A binder for this site on the archaeal DUF1801 domain-containing protein has to satisfy oily and polar groups that lie side by side. Aromatic rings and a methionine are spread over strands and loops, among arginines, a lysine and exposed backbone. Covering nonpolar surface is generally favorable, but any polar group that loses its water along the way needs a new partner.

The target sequence is: MLRRLRRTIQAAAPDAEEVLSYGMPAFRQRRILVYFAAFKDHCSLFVGSAGVRRQFSAELGPFMTGKGTARFTPDRPLPARLVTRIVKARVAEIAVRRAT

The starting design, a helical minibinder of 94 residues, is: SPSPIDRLFDVLLEIFLGDGELDAEMIRVLGARLAEDGFGPPEEAARAVARMARELEREAPPPSASEAERRRAFARFRERMVPFLEEVRRRAQQ

Predicted structure:
Amino acid sequence: MLRRLRRTIQAAAPDAEEVLSYGMPAFRQRRILVYFAAFKDHCSLFVGSAGVRRQFSAELGPFMTGKGTARFTPDRPLPARLVTRIVKARVAEIAVRRAT
Amino acid sequence: SPSPIDRLFDVLLEIFLGDGELDAEMIRVLGARLAEDGFGPPEEAARAVARMARELEREAPPPSASEAERRRAFARFRERMVPFLEEVRRRAQQ
Repeated sequence: MLRRLRRTIQAAAPDAEEVLSYGMPAFRQRRILVYFAAFKDHCSLFVGSAGVRRQFSAELGPFMTGKGTARFTPDRPLPARLVTRIVKARVAEIAVRRAT
Repeated sequence: SPSPIDRLFDVLLEIFLGDGELDAEMIRVLGARLAEDGFGPPEEAARAVARMARELEREAPPPSASEAERRRAFARFRERMVPFLEEVRRRAQQ
């Protein structure tokens, strides 16, 4: 699960670096793009941006568990296209916030 | 090297600047990390993180707040919560 997720994020944000943030895997391009983690029976992608969550709320809804976390499994993966668009939107959001 | 408290606050700051909130899964993950760093058993450490999450929500700035204003609000939160975490660690080491 996480191997495909990593490839998708890396393709969407080629300048991003995978880091550990207090032991949590994350991708960073100036700021954190997303956190992610594997658990016993699922994986999670933490989409911490309210703006990005609003932009993709309809598509994220089936995967969301509260605010910020999307859960996925091998039987119900996050679509690669959705992950790509989320990551690109977060990169763009970070760039705009430098101007404010 | 950064302390466990500094590293925890780095994660919390990123979430705060993104107008996010901690959910139960992240609270458990961060609690496990704190427990590994000597802040008590995992459940007690997770309860400490959960309290911090509630306190962080109380610092939520208006939607129009600048990044500088958000960072100042977070600094006030950090000042209040560092002594709390130090007490949690101190009690765990008795």

All structures and effects on binding described here are a prediction model's presumably reasonable guesses, and none has been measured.

The starting binder meets the target with its first two helices and the acidic loop between them. Each variant is made from the best design so far, initially this one, and compared with it.

Binding after Pro2Arg + Val11Met is predicted to remain comparable. Binder position 2, in the opening loop, makes no lasting contact as either residue. In helix 1, Val11 rests against target Ser21, and the longer methionine also reaches target Tyr22, Met24 and Tyr35. Meanwhile binder Leu30 leaves target Met24, so gains and losses may cancel. Neither mutation is kept.

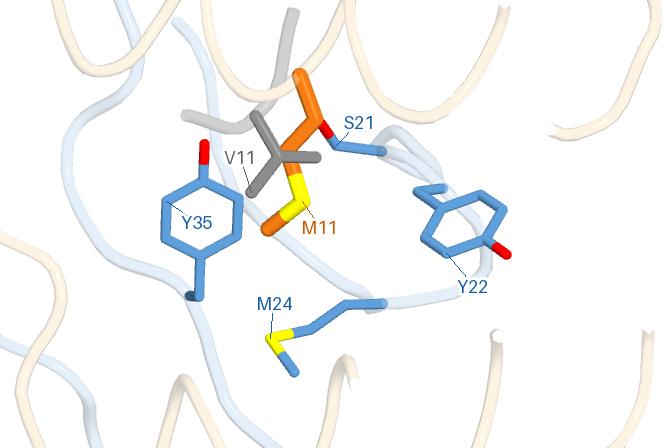
Val11Met beside target Ser21, Tyr22, Met24 and Tyr35, with the old side chain in gray, the new one in orange and target residues in blue. Dashes in these pictures mark polar contacts in a single prediction; the text goes by what most predictions agree on, which may be fewer bonds.

The Leu8Phe substitution is neutral with respect to predicted affinity. This helix 1 position lies against target Tyr22 as either leucine or phenylalanine. Aromatic rings can pair favorably, but here a ring appears to offer nothing beyond what leucine supplies. The binder retains Leu8.

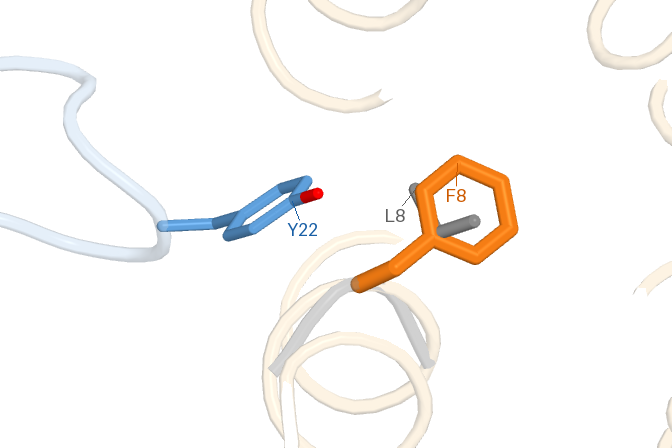
Leu8Phe next to target Tyr22.

For the Arg7Glu + Glu14Gln variant, computed affinity stays level. Both positions are in helix 1. Binder residue 7 still leans on target Tyr22 despite its reversed charge. Gln14 gives up the salt bridge to target Arg31, stays against target Ile32 and adds target Tyr35. That bridge seems dispensable here, although a new one between binder Asp19 and target Lys67 could be compensating. The pair is set aside.

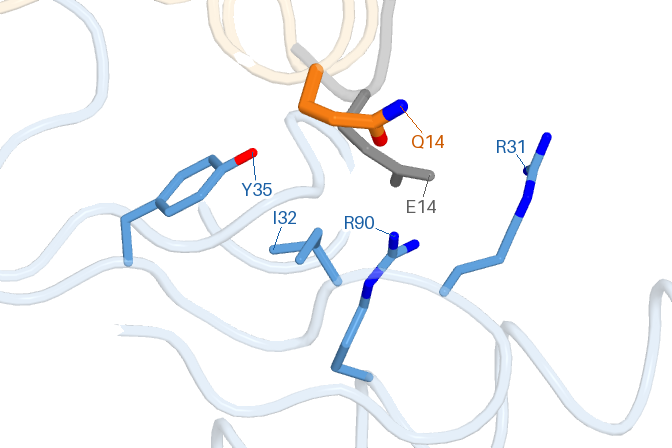
Glu14Gln with target Arg31, Ile32, Tyr35 and Arg90.

With Val11Met + Leu34Trp in place, predicted binding falls. Binder Met11 again spreads across target Ser21, Tyr22, Met24 and Tyr35, while Trp34 in helix 2 touches target Tyr22, as leucine did. The backbone of binder Gly18 and Asp19 loses its hydrogen bonds to target Ala50 and Arg53. Since Met11 was tolerated earlier, the bulky tryptophan is the likelier cause, though it is not tested alone. Both mutations are dropped.

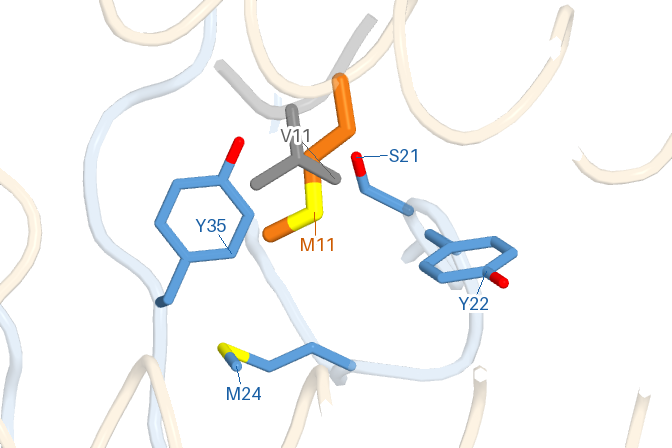
Val11Met among target Ser21, Tyr22, Met24 and Tyr35.

Versus the best design so far, the Val11Ala variant is expected to be an equally good binder. Alanine still reaches target Ser21, suggesting that this position needs little bulk. Polar contacts rearrange: binder Glu14 loses its salt bridge to target Arg31, for example, while binder Glu21 gains one to target Arg53. Valine stays.

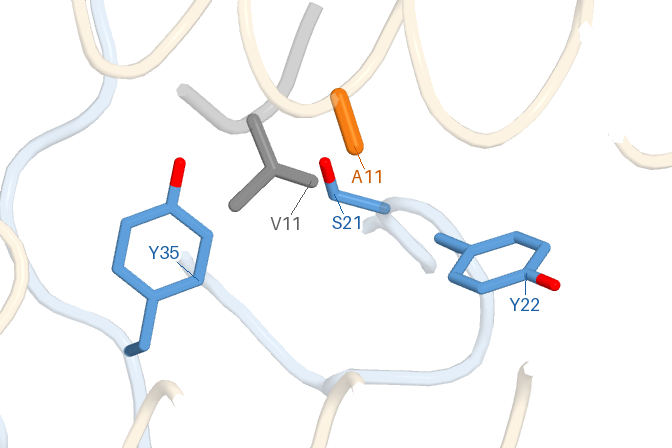
Val11Ala near target Ser21, Tyr22 and Tyr35.

Modelled binding deteriorates after Glu14Arg. The binder's new arginine still lies against target Ile32, but the salt bridge to target Arg31 is gone, and binder Arg33 loses its hydrogen bond to target Tyr22 and its contact with target Gly23. The Gln14 variant tolerated those same losses, so the more plausible problem is a long, positive side chain beside a target arginine. Glu14 is retained.

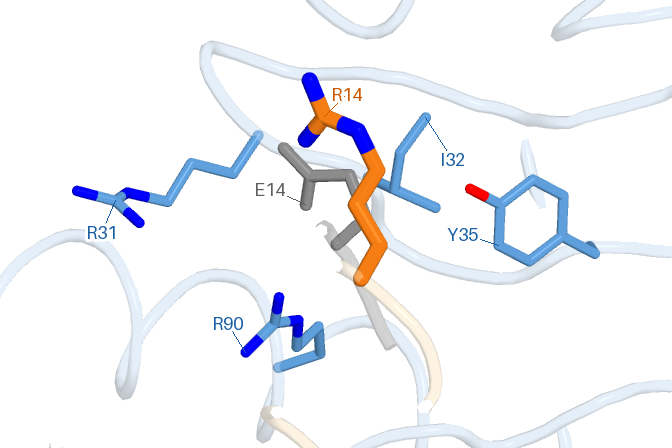
Glu14Arg with target Arg31, Ile32, Tyr35 and Arg90.

The Pro4Leu + Glu21Lys substitutions reduce predicted affinity. Binder residue 4, at the start of helix 1, only grazes target Tyr22 in either form. In the binder's loop, Glu21 lies alongside target Lys67, and lysine there brings like charges together. Repulsion is a reasonable explanation, although the loss of proline may contribute. Neither mutation goes forward.

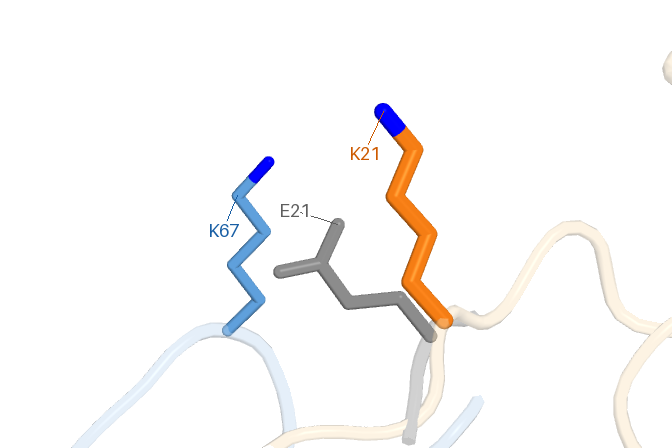
Glu21Lys beside target Lys67.

For the Glu14Ala + Asp37Ser variant, predicted affinity falls sharply. Beforehand, binder Glu14 pairs with target Arg31, and Asp37 in helix 2 hydrogen-bonds to target Tyr22. The variant cannot be placed reliably on the target, so there are no new contacts to interpret. Removing a carboxylate from each helix may take away too much of what orients the binder. The pair is discarded.

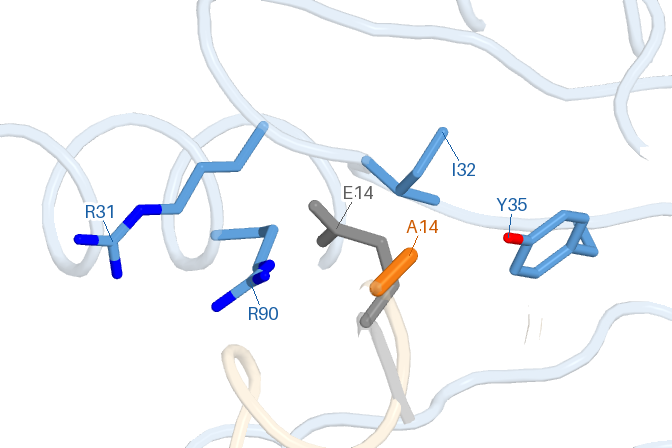
Glu14Ala with target Arg31, Ile32, Tyr35 and Arg90.

With Leu8Val in place, computed binding stays level. The shorter side chain still touches target Tyr22. As valine, leucine and phenylalanine fare alike, binder position 8 seems to offer a nonpolar contact with no strict shape requirement. The best design so far is unchanged.

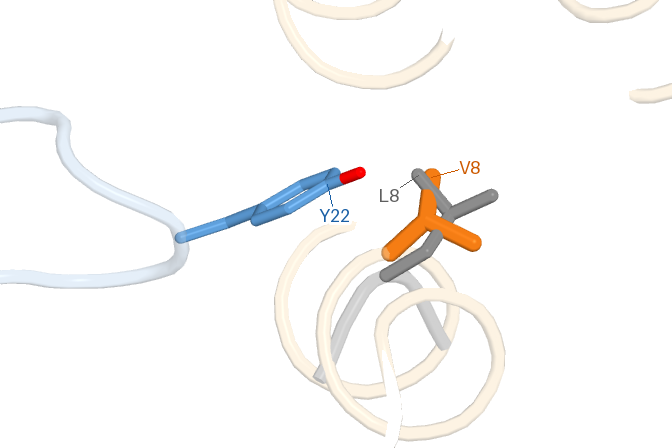
Leu8Val next to target Tyr22.

The Arg7Ile + Arg33Leu variant is predicted to be a much weaker binder than the best design so far. Binder Ile7 stays on target Tyr22 and adds target Leu20. In helix 2, Leu33 also touches that tyrosine, but lacks Arg33's hydrogen bond to it and contact with target Gly23. Binder Leu8 and Val11 lose their contacts with target Tyr22 and Ser21, respectively. The fit around this target loop seems disturbed, though the blame cannot be divided between the mutations. Both are dropped.

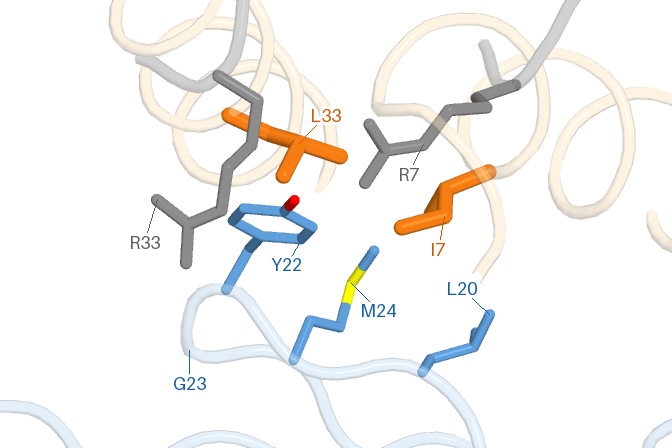
Arg7Ile + Arg33Leu around target Leu20, Tyr22, Gly23 and Met24.

Binding after Asp37Leu is predicted to deteriorate. Leucine touches target Tyr22, but its side chain cannot make the hydrogen bond that aspartate made, and binder Arg33 also loses its bond to that residue. Tyrosine carries a hydroxyl as well as a ring, and this single mutation suggests that binder position 37 serves best as a polar partner. Asp37 stays.

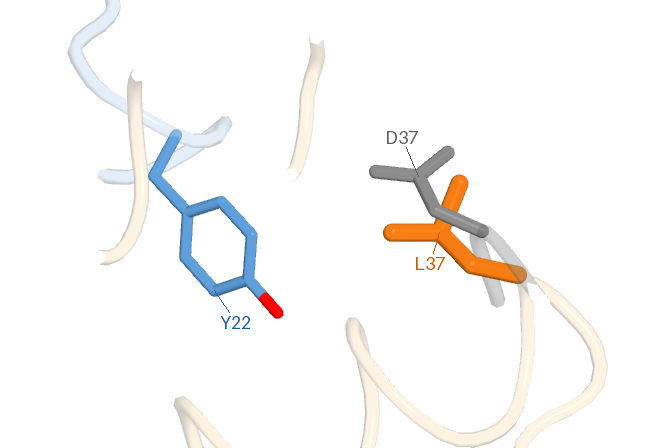
Asp37Leu beside target Tyr22.

The Asp37Tyr substitution greatly reduces modelled affinity. Again, simple contact replaces the hydrogen bond to target Tyr22, and binder Leu30 shifts from target Met24 to target Tyr22. The new side chain has a hydroxyl of its own, but the large ring presumably holds it in the wrong place and crowds its neighbors. The mutation is not kept.

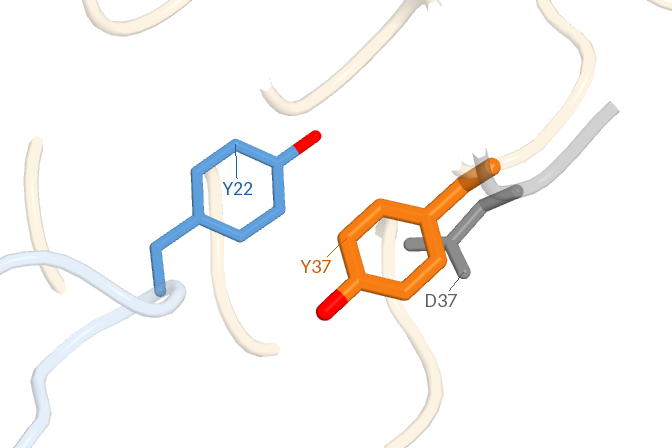
Asp37Tyr beside target Tyr22.

For the Glu14Met + Asp37Ser variant, computed affinity drops steeply, and no dependable bound arrangement emerges. Methionine cannot replace binder Glu14's charge pairing with target Arg31, and serine may be too short to stand in for Asp37 at target Tyr22. Both variants containing Ser37 fare very poorly, but both also lose Glu14, so neither isolates the cause. The starting design remains the best so far.

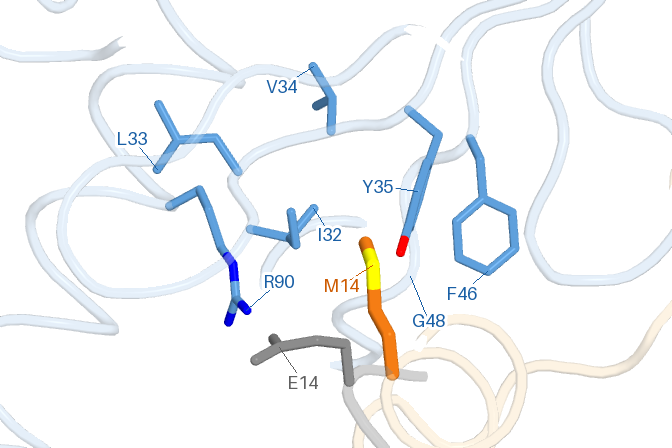
Glu14Met with target residues including Ile32, Tyr35, Phe46 and Arg90.

With Arg33Trp in place, predicted binding falls a long way. Binder Arg33 lies along target Tyr22 and Gly23 and makes a hydrogen bond there, whereas the tryptophan variant has no trustworthy placement. Other variants lose that bond without penalty, so a broad, rigid ring that fits poorly against the target loop is the more likely explanation. Arginine is retained.

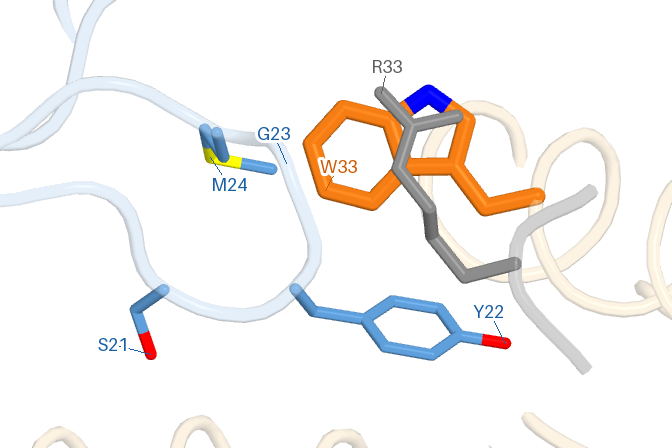
Arg33Trp with target Ser21, Tyr22, Gly23 and Met24.

Versus the best design so far, Leu8Lys + Arg33Lys is expected to be by far the weaker binder. Both lysines touch target Tyr22, and Lys33 keeps the contact with target Gly23 but loses the hydrogen bond. These modest contact changes do not explain so large a drop. One possibility is the cost of partly burying a charge at binder position 8, where the tolerated residues are all nonpolar, but Lys33 may share responsibility. Neither is kept.

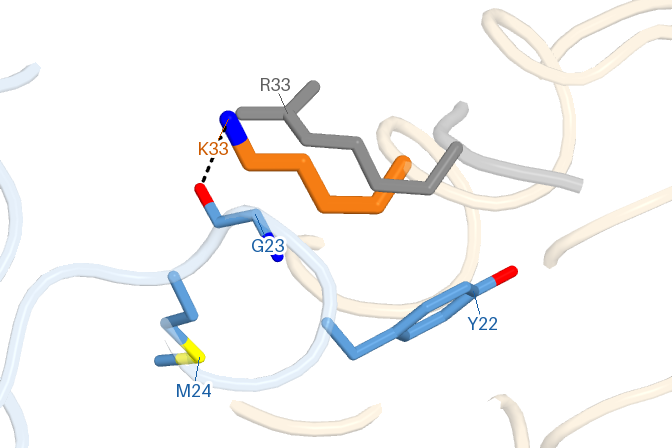
Arg33Lys near target Tyr22, Gly23 and Met24.

Binding after Asp19Gly is predicted to improve. This binder residue sits in the loop just beyond helix 1. Its backbone hydrogen bond to target Arg53 disappears, and glycine only brushes target Gly48 and Ala50. The gains lie elsewhere: binder Asp23 hydrogen-bonds to the backbone of target Thr69, binder Met26 meets target Tyr35, and binder Glu14 settles against target Arg31. Glycine allows backbone angles that other residues resist, which may let the loop and its flanking helices seat better. This variant becomes the best design so far.

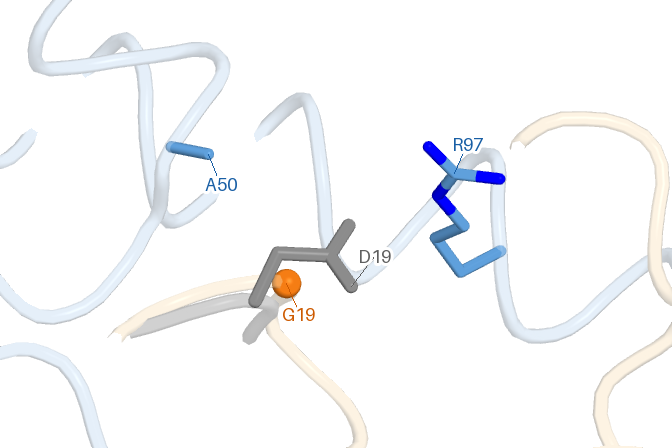
Asp19Gly with target Ala50 and Arg97.

Added to that design, Ala48Val + Met81Tyr is neutral with respect to predicted affinity. These positions, in binder helices 3 and 4, make no persistent contact with the target before or after mutation, which fits the lack of effect. Only Asp19Gly is carried forward.

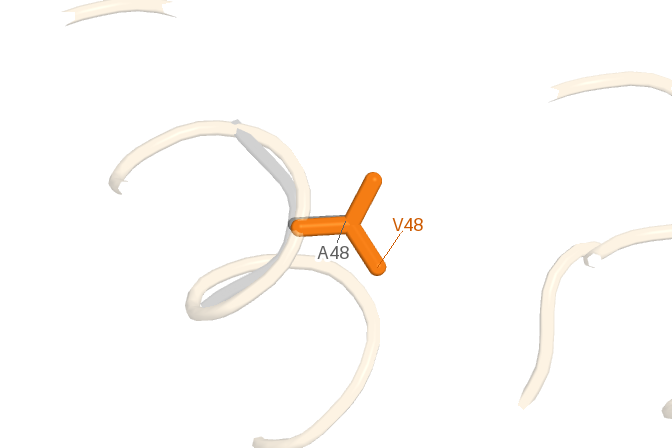
Ala48Val, with no target residue near enough to be drawn.

For the Arg7Gln + Gly18Ala variant, predicted affinity rises relative to the best design so far. Binder Gln7 rests on target Tyr22, as arginine did. At the end of helix 1, Ala18 preserves the backbone-to-backbone hydrogen bond with target Ala50 and adds contact with target Ser49. Nearby, binder Asp23 gains contact with target Lys67, while binder Gly20 loses a backbone bond to target Gly48. Alanine's methyl group may fill a small gap and steady the helix, and removing Arg7's charge may suit a basic target, although the earlier Glu7 variant showed no gain. The effects cannot be separated, and both mutations are kept.

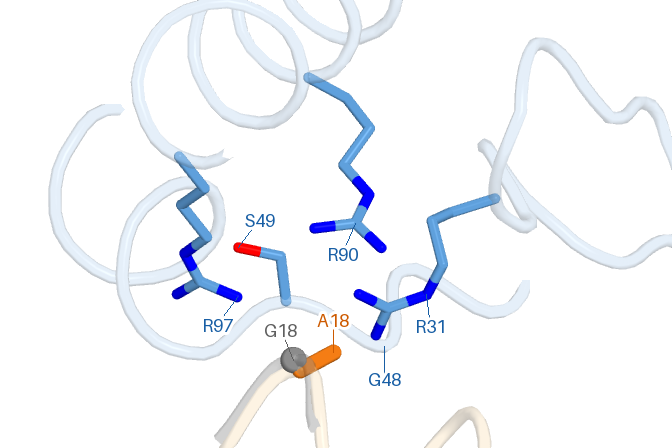
Gly18Ala with target Arg31, Gly48, Ser49, Arg90 and Arg97.

With Val11Ala + Arg33Gln in place, modelled binding stays level. Binder Val11 now lies against target Ser21 and Met24, whereas alanine only skims the surface. Gln33 loses the hydrogen bond to the backbone of target Tyr22 but still covers that residue and target Gly23. A slender, polar side chain can apparently substitute for arginine, at least in this setting. The pair is not adopted.

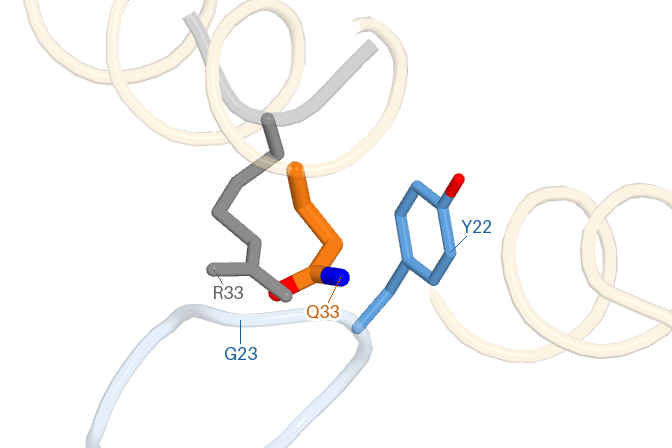
Arg33Gln beside target Tyr22 and Gly23.

The best design overall carries Arg7Gln + Gly18Ala + Asp19Gly. It is predicted to bind far better than the starting design, and its interface is modelled with confidence.

Its sequence is: SPSPIDQLFDVLLEIFLAGGELDAEMIRVLGARLAEDGFGPPEEAARAVARMARELEREAPPPSASEAERRRAFARFRERMVPFLEEVRRRAQQ

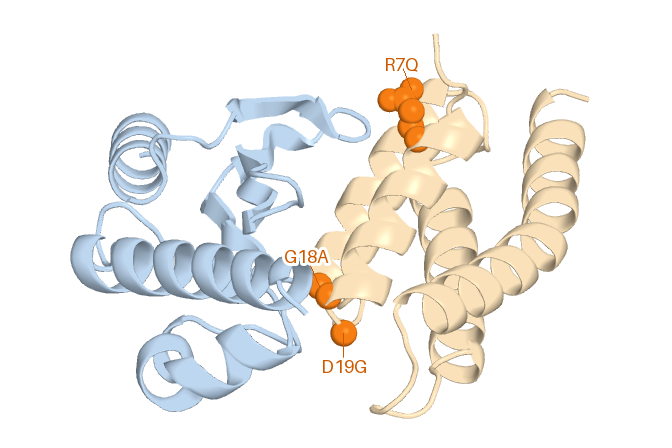
The final complex, with the target in pale blue, the binder in pale orange and the side chains that differ from the start as orange spheres.

The predictions favor a binder that surrounds target Tyr22 with both nonpolar and polar partners. That means a nonpolar residue at binder position 8, leucine at 34, a hydrogen-bonding aspartate at 37, and arginine or perhaps glutamine at 33. Position 11 accepts several sizes, with no evident reward for extra bulk. In the final model, binder Met26 and Val29 cover the patch formed by target Met24, Tyr35, Phe39 and Phe46, binder Asp23 bonds to target Gly68 and Thr69, and binder Glu25 pairs with target Arg71, though no variant tests these positions.

Toward the target's basic residues, the predictions favor keeping glutamate at binder positions 14 and 21, opposite target Arg31 and Lys67, with glutamine apparently tolerable at 14. They also favor glycine at binder position 19, and alanine at 18 together with glutamine at 7. They argue against leucine or tyrosine at 37, tryptophan at 33, arginine at 14, and removing the acids at 14 and 37 together. On the weaker evidence of paired mutations, they also disfavor lysine at 8 or 21, leucine or lysine at 33, and tryptophan at 34.